Nanobody design against a Paenibacillus response regulatory domain-containing protein

Target sequence: MISASKEILYIEDDELSMLTMRLIFKKKFPEFTLLEATTAKQGIEMAIKHRPFLIMLDILLPDIDGYESLQYLQRHPHTSGIPVWAVTACALSSDIRKGKEAGFERYITKPINMKNLIEWMKTHTMNAKV

Starting nanobody binder, numbered sequentially along the chain: QVQLVETGGGLVQPGGSLKLSCAASGSISDLDMVGWYRQAPGKQRELVATMTYDGPTYSEDSVKGRFTISRDNAKNTVYLQMNSLKPEDTAVYYCNAIDLDRGGAQYWGQGTQVTVSS

Structure prediction before any mutation:
């Protein structure tokens, strides 16, 4: 049986957003390794290679539509079982509905509510041990 | 609760310098990120510079090399040193802080006006 990965992949091209996520992980989740990608293509390649136990994806990336990226991850044998959370500035009610219907496990709008993120991460890591 | 109050704005000629100060009501050493934003008339608020508690900084490309964020824990104050000011730096400048130990609470100052004009 392969052990669950302690790697989380964040796919985000915005430098401030990435700096903020590094801070959160350094302070609140030091047991995890944060993998960073700045394009969807890079992120998909890293997900296939590393098989992180969670992928956080900004829908608004410079290269590939985040919904197209999600579909590719869901269809690929190495990544199809990995939950994908949207972390994005797209915050209209219609955007959120579209994201949930497309298959993001969580849809997180920026600015990120840190209390919610911490709670969701704790719940996710408990479930991942099953 | 943390309250932030900015001072140091004013009118300055192109090429001049200003130092903005942001006084915090709580200990600034407990704040995980501190930063400066600005909003010019008719534009959206934009990040200028930020600093994490462990030292890393980020600055927008338009101000790199001219603006420096710093802090003084003894004075409970965050600074923005602004050099080589240009008319396009004219804006209201806001101090911002984030406390991860309080669920990522964000705090904003009221803003201070910076006007760069000959």

Nothing here was measured: all structures and outcomes are computed predictions.

1. Problem: What do the binder swaps M33A+L100F do to the predicted strength of the complex? Solution: They weaken it, so the starting design remains the running best. Binder M33 in CDR1 lay against target T20 and L23, and binder L100 in CDR3 against target L23, I24, K27 and M114. The variant cannot be placed reliably. Alanine may leave a gap, or phenylalanine may crowd the site.

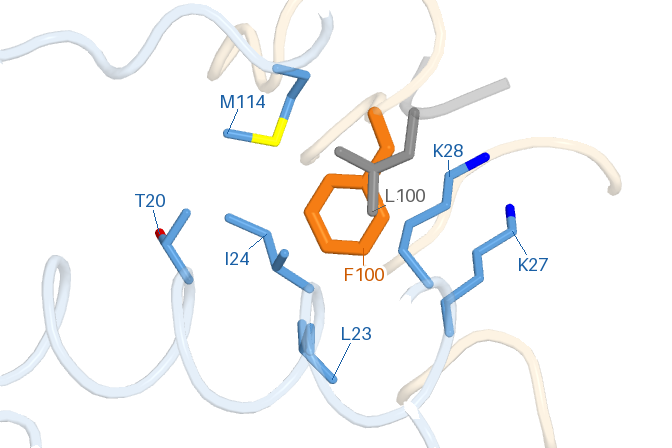
Binder swap L100F, with the old side chain gray, the new one orange, and target residues including L23, I24, K27 and M114 blue. In every panel, a dashed line is a polar contact in that particular model; the text counts only contacts that most of the models share.

2. Problem: With M33R+Y53F, would the binder be expected to hold the target more firmly? Solution: Yes, and both swaps carry forward. R33 keeps methionine's contact with target L23 and hydrogen-bonds to target T20. In CDR2, F53 adds target K26 to tyrosine's contact with L23. Either gain could outweigh binder L100 losing target I24.

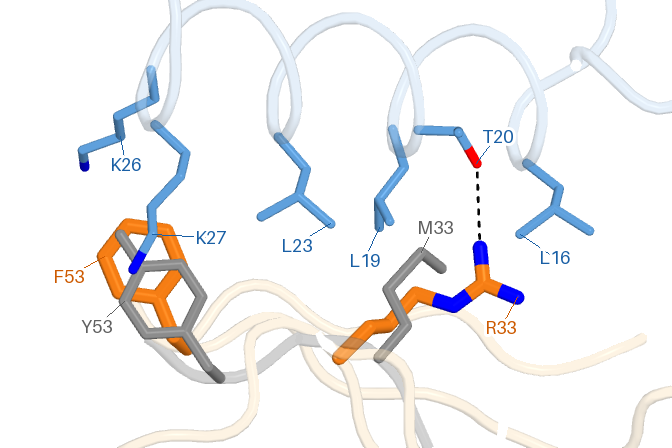
M33R+Y53F beside target T20, L23 and K26.

3. Problem: Is the R33M+P56G variant predicted to bind less or more avidly than the running best? Solution: Less avidly. Methionine still meets target L23 but cannot keep the hydrogen bond to target T20. Binder F53 loses target K26, though binder L100 regains target I24. Proline and glycine at 56 both just graze target L19, but glycine may loosen CDR2.

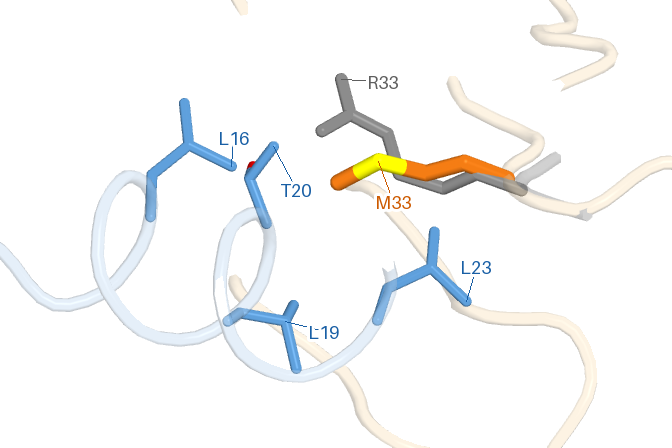
R33M beside target T20 and L23.

4. Problem: What does T52F+G104S do to the modelled strength of the complex? Solution: It strengthens it, giving a new running best. In CDR2, T52 reached target L19 and L23, while F52 also covers L16 and T20, plausibly burying more of this largely nonpolar helix face. In CDR3, S104 rests against target K115, where glycine had no lasting contact. Binder P56 settles onto target L19, and binder L100 gains a backbone hydrogen bond to target K28. Binder R33 gives up its T20 bond and L23 packing, so those appear dispensable here.

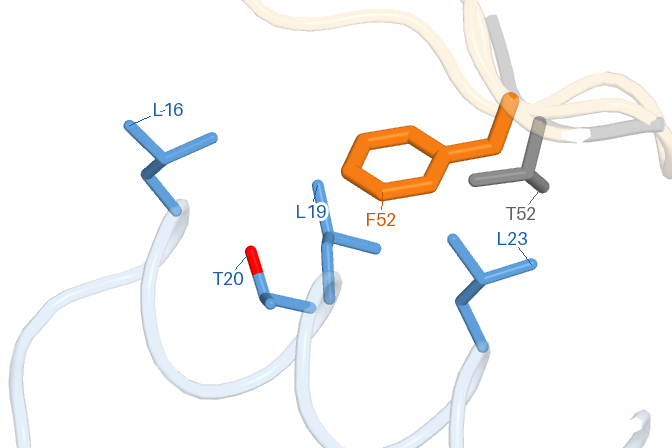
T52F beside target L16, L19, T20 and L23.

5. Problem: Would F53L+G103F give a firmer predicted hold? Solution: No, a much looser one. Binder F53 now lies against target L23, K26 and K27, whereas leucine keeps no stable contact, perhaps for lack of the ring's reach. In CDR3, F103 only brushes target K115, as glycine did, so its bulk offers no visible compensation.

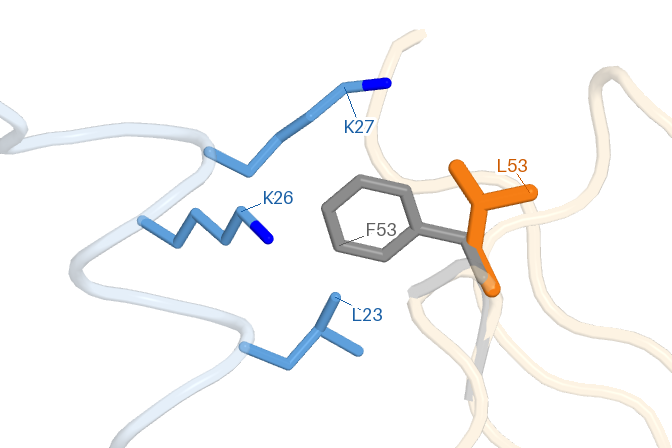
F53L beside target L23, K26 and K27.

6. Problem: Does D54L+S104F bind less or more avidly than the running best in the prediction? Solution: Far less avidly. Leucine removes the CDR2 salt bridge from binder D54 to target K26, and phenylalanine puts a large ring where serine met target K115. No dependable binding geometry emerges, so either change could be responsible.

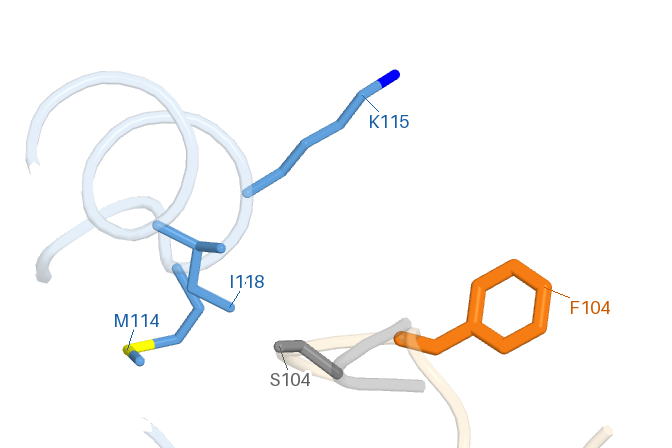
S104F beside target M114, K115 and I118.

7. Problem: How does F52Y+I98F affect the computed strength of the complex? Solution: It weakens it greatly. Binder F52 covered target L16, L19, T20 and L23, and binder I98 in CDR3 touched target M114. The variant's placement is uncertain. A hydroxyl may be costly to bury among the leucines, or the ring at 98 may be too large.

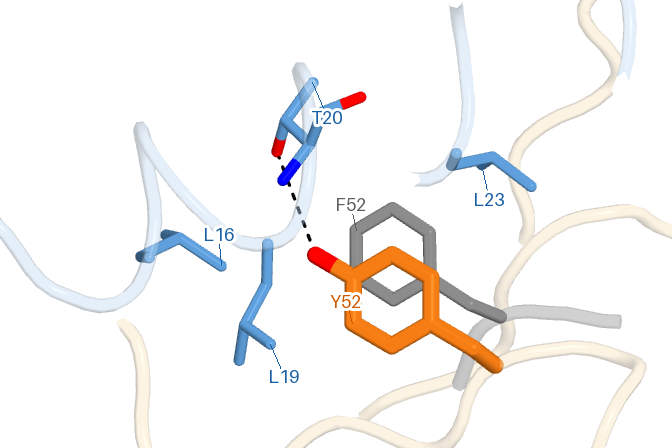
F52Y beside target L16, L19, T20 and L23.

8. Problem: With T50F+D101R, should the modelled binder grip more firmly? Solution: No, far less firmly. Binder T50 in CDR2 only skimmed target L16, while binder D101 in CDR3 formed salt bridges with target K27 and K28. The variant has no trustworthy fit. Arginine would plausibly repel both lysines, and the ring at 50 may also lack room.

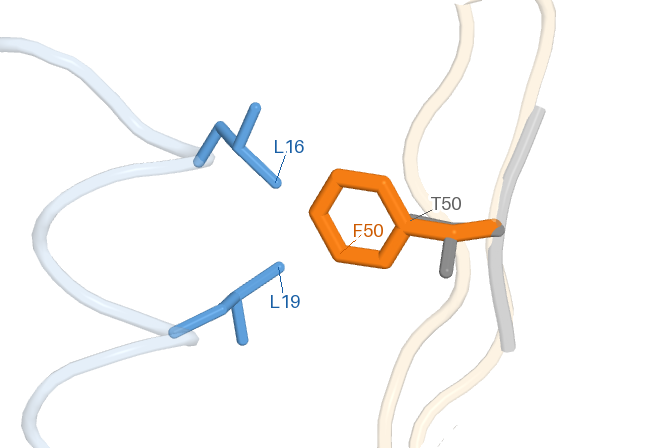
T50F overlaid on the earlier design's pose, beside target L16 and L19.

9. Problem: Is T50Y+Y58W expected to bind less or more avidly than the running best? Solution: Far less avidly. Both swaps enlarge CDR2 side chains near target L16, which T50 grazed and Y58 contacted along with target E15. Crowding is a reasonable guess, though the variant's position is too uncertain to show it.

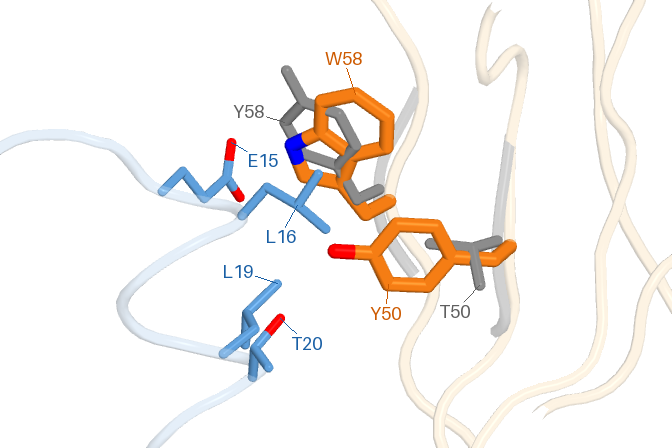
T50Y+Y58W overlaid on the earlier design's pose, beside target E15, L16 and L19.

10. Problem: What does D54Y+T57W do to the predicted strength of the complex? Solution: It strengthens it, and both swaps join the running best. Y54 trades the salt bridge with target K26 for packing against target R22, L23 and K26, plus a hydrogen bond to the backbone of target L19. Tyrosine suits such a site, offering a ring for long side chains to lie on and a polar tip. W57 in CDR2 only brushes L19, much as threonine brushed L19 and target E15, and binder F53 loses target K27. The contacts point to Y54, but the swaps are not tested separately.

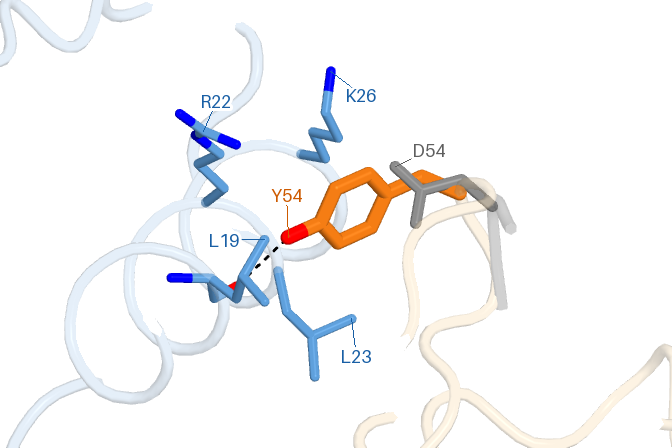
D54Y beside target L19, R22, L23 and K26.

11. Problem: Would F52L+L100F be predicted to hold the target more firmly? Solution: No, much less firmly, with no reliable placement. Leucine may cover less of target L16, L19, T20 and L23 than binder F52 did. Phenylalanine may fit poorly where binder L100 nestled against target L23, K27 and M114. L100F also appears in trial 1, but never alone.

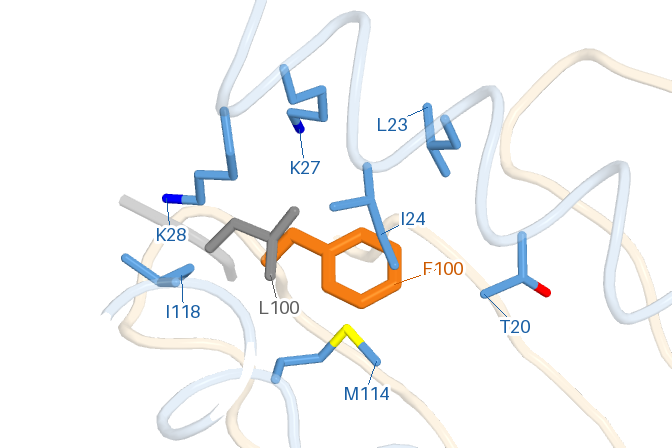
L100F beside target L23, K27, K28 and M114.

12. Problem: Compared with the running best, is F52T+D101G computed to bind less or more avidly? Solution: Far less avidly, and its orientation is unresolved. Threonine, tolerated at 52 in the starting design, gives up the ring spanning the target's leucines. Glycine removes the salt bridges to target K27 and K28. Both losses could contribute.

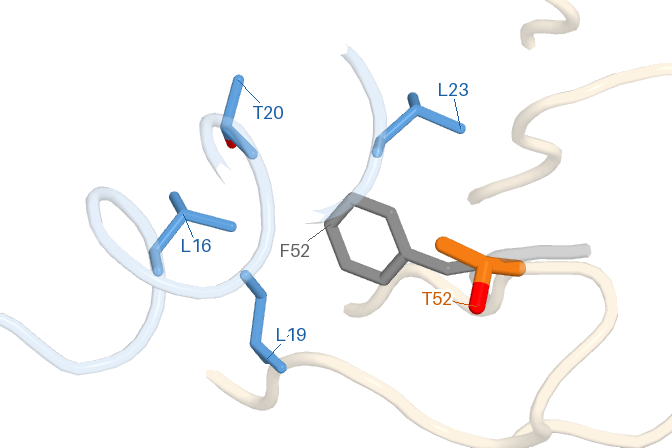
F52T overlaid on the earlier design's pose, beside target L16, L19, T20 and L23.

13. Problem: What happens to the modelled strength of the complex with D32E+L100D? Solution: It falls sharply. Binder D32 in CDR1 contacted target L23 and K27, forming a salt bridge with the lysine, and glutamate keeps that charge on a longer arm. Aspartate at 100 puts a charge where leucine met nonpolar target L23 and M114, a likely penalty, though no convincing arrangement emerges to confirm it.

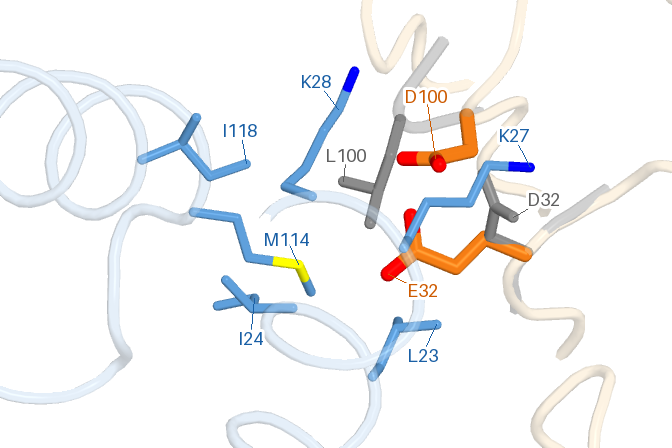
D32E+L100D overlaid on the earlier design's pose, beside target L23, K27, K28 and M114.

14. Problem: With D32E+D101N, is a firmer hold expected? Solution: No, a far weaker one, without a dependable fit. Asparagine resembles binder D101 in shape but lacks the charge that paired with target K27 and K28. This suggests that charge matters, although the longer E32 could also disturb the pairing with K27.

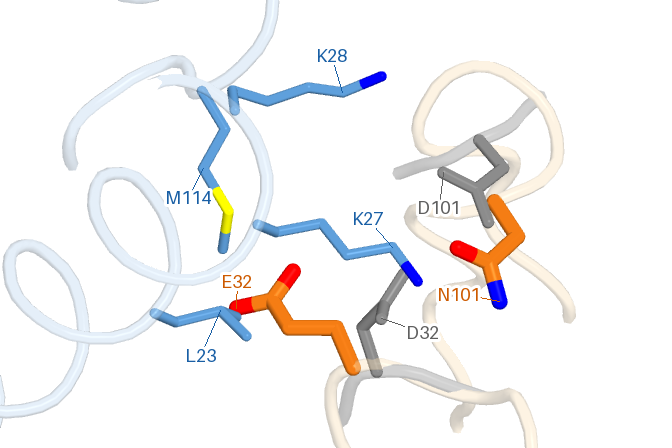
D32E+D101N overlaid on the earlier design's pose, beside target L23, K27 and K28.

15. Problem: Is Y54F+Y58V predicted to bind less or more avidly than the running best? Solution: Less avidly. F54 packs against target L19, R22, L23 and K26 but has no hydroxyl to bond to the L19 backbone. V58 keeps tyrosine's contacts with target E15 and L16 using a smaller surface. Binder F53 gains target K26 and K27, while binder D101 loses its bridge to target K28. The lost polar links may outweigh the added packing.

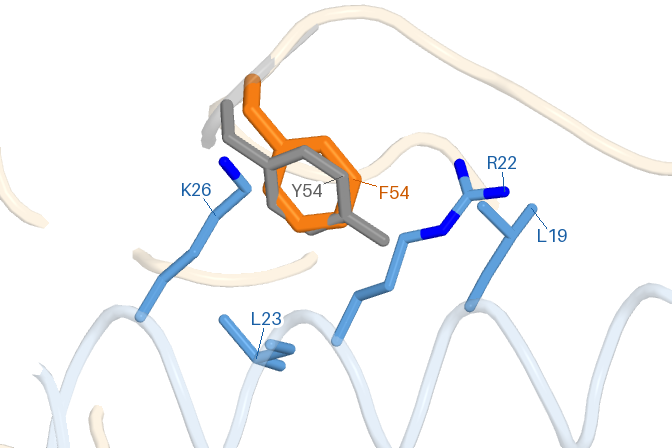
Y54F beside target L19, R22, L23 and K26.

16. Problem: What does R33Y+P56R do to the computed strength of the complex? Solution: It weakens it greatly, leaving the binder's position uncertain. Binder R33 only grazed target L16, T20, L23 and M114, so lost contacts there explain little. Arginine at 56 replaces a compact, rigid ring resting on target L19 with a long charged chain, which may suit that leucine poorly.

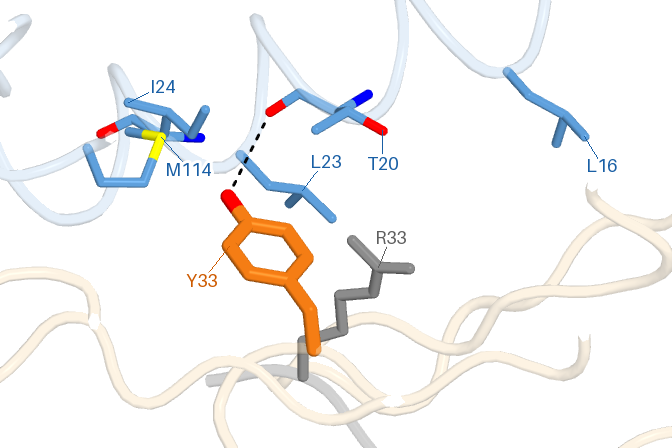
R33Y beside target L16, T20, L23 and M114.

17. Problem: Would F52I+G103W hold the target more firmly in the prediction? Solution: No, far less firmly, with no credible placement. Isoleucine is nonpolar but lacks the broad face that binder F52 laid across target L16, L19, T20 and L23. Tryptophan may strain CDR3, where binder G103 just skimmed target K115.

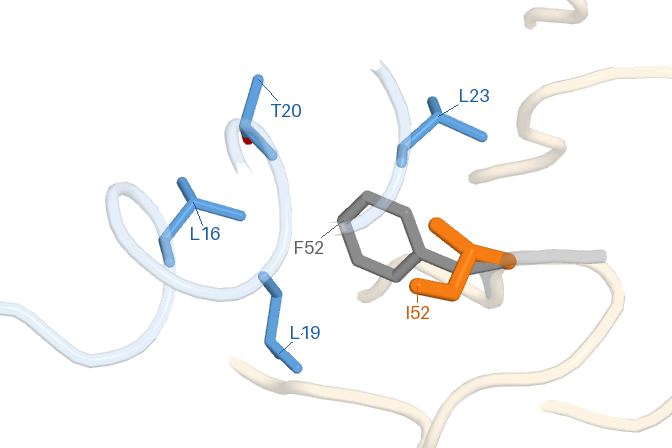
F52I overlaid on the earlier design's pose, beside target L16, L19, T20 and L23.

18. Problem: Is P56G+S104G expected to bind less or more avidly than the running best? Solution: Less avidly. G56 only brushes target L19, where proline sat snugly, and G104 loses serine's steady contact with target K115. Binder Y54 gains packing on L19, apparently too little to compensate. Two glycines may also make the loops floppier.

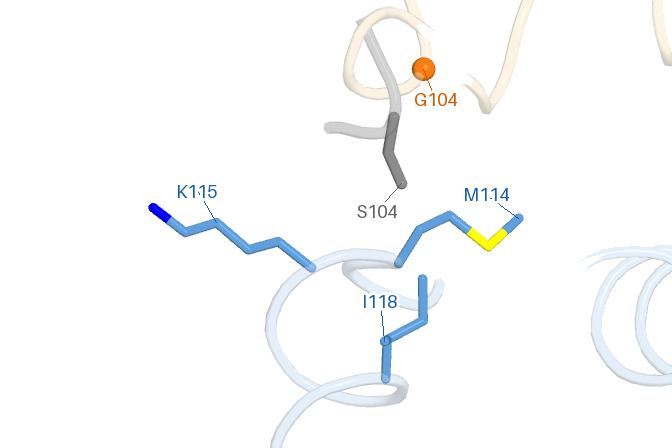
S104G beside target M114, K115 and I118.

The best design overall comes from trial 10 and carries M33R+T52F+Y53F+D54Y+T57W+G104S. It is predicted to bind far better than the starting design, with moderate confidence in the modelled interface.

Final sequence: QVQLVETGGGLVQPGGSLKLSCAASGSISDLDRVGWYRQAPGKQRELVATMFFYGPWYSEDSVKGRFTISRDNAKNTVYLQMNSLKPEDTAVYYCNAIDLDRGSAQYWGQGTQVTVSS

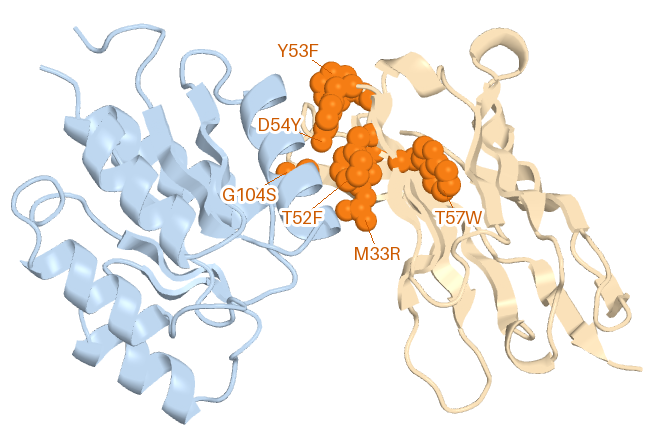
The whole final complex, with the target pale blue, the binder pale orange and side chains that differ from the start as orange spheres.

The predictions favor a binder that covers the target's helical leucines L16, L19 and L23 with rings and meets the neighbouring lysines with acids. Swaps were always paired, so each preference is an inference. In the binder's CDR2, they favor F52 across those leucines, F53 on target L23, and Y54 lying along target R22 and K26 while bonding to the L19 backbone. Binder P56, Y58 and framework L47 complete the cover of target L19, E15 and L16. Elsewhere, they favor nonpolar binder L100 against target L23 and M114, aspartates at binder 32 and 101 facing target K27 and K28, and a small serine at binder 104 beside target K115. Binder R33 and W57 are retained but contribute little direct contact.

The predictions argue against replacing binder F52, removing or reversing the charge at 101, putting a charge or ring at 100, and giving up P56. Large rings at binder 50, 98, 103 and 104 also appear only in variants predicted to bind far more weakly.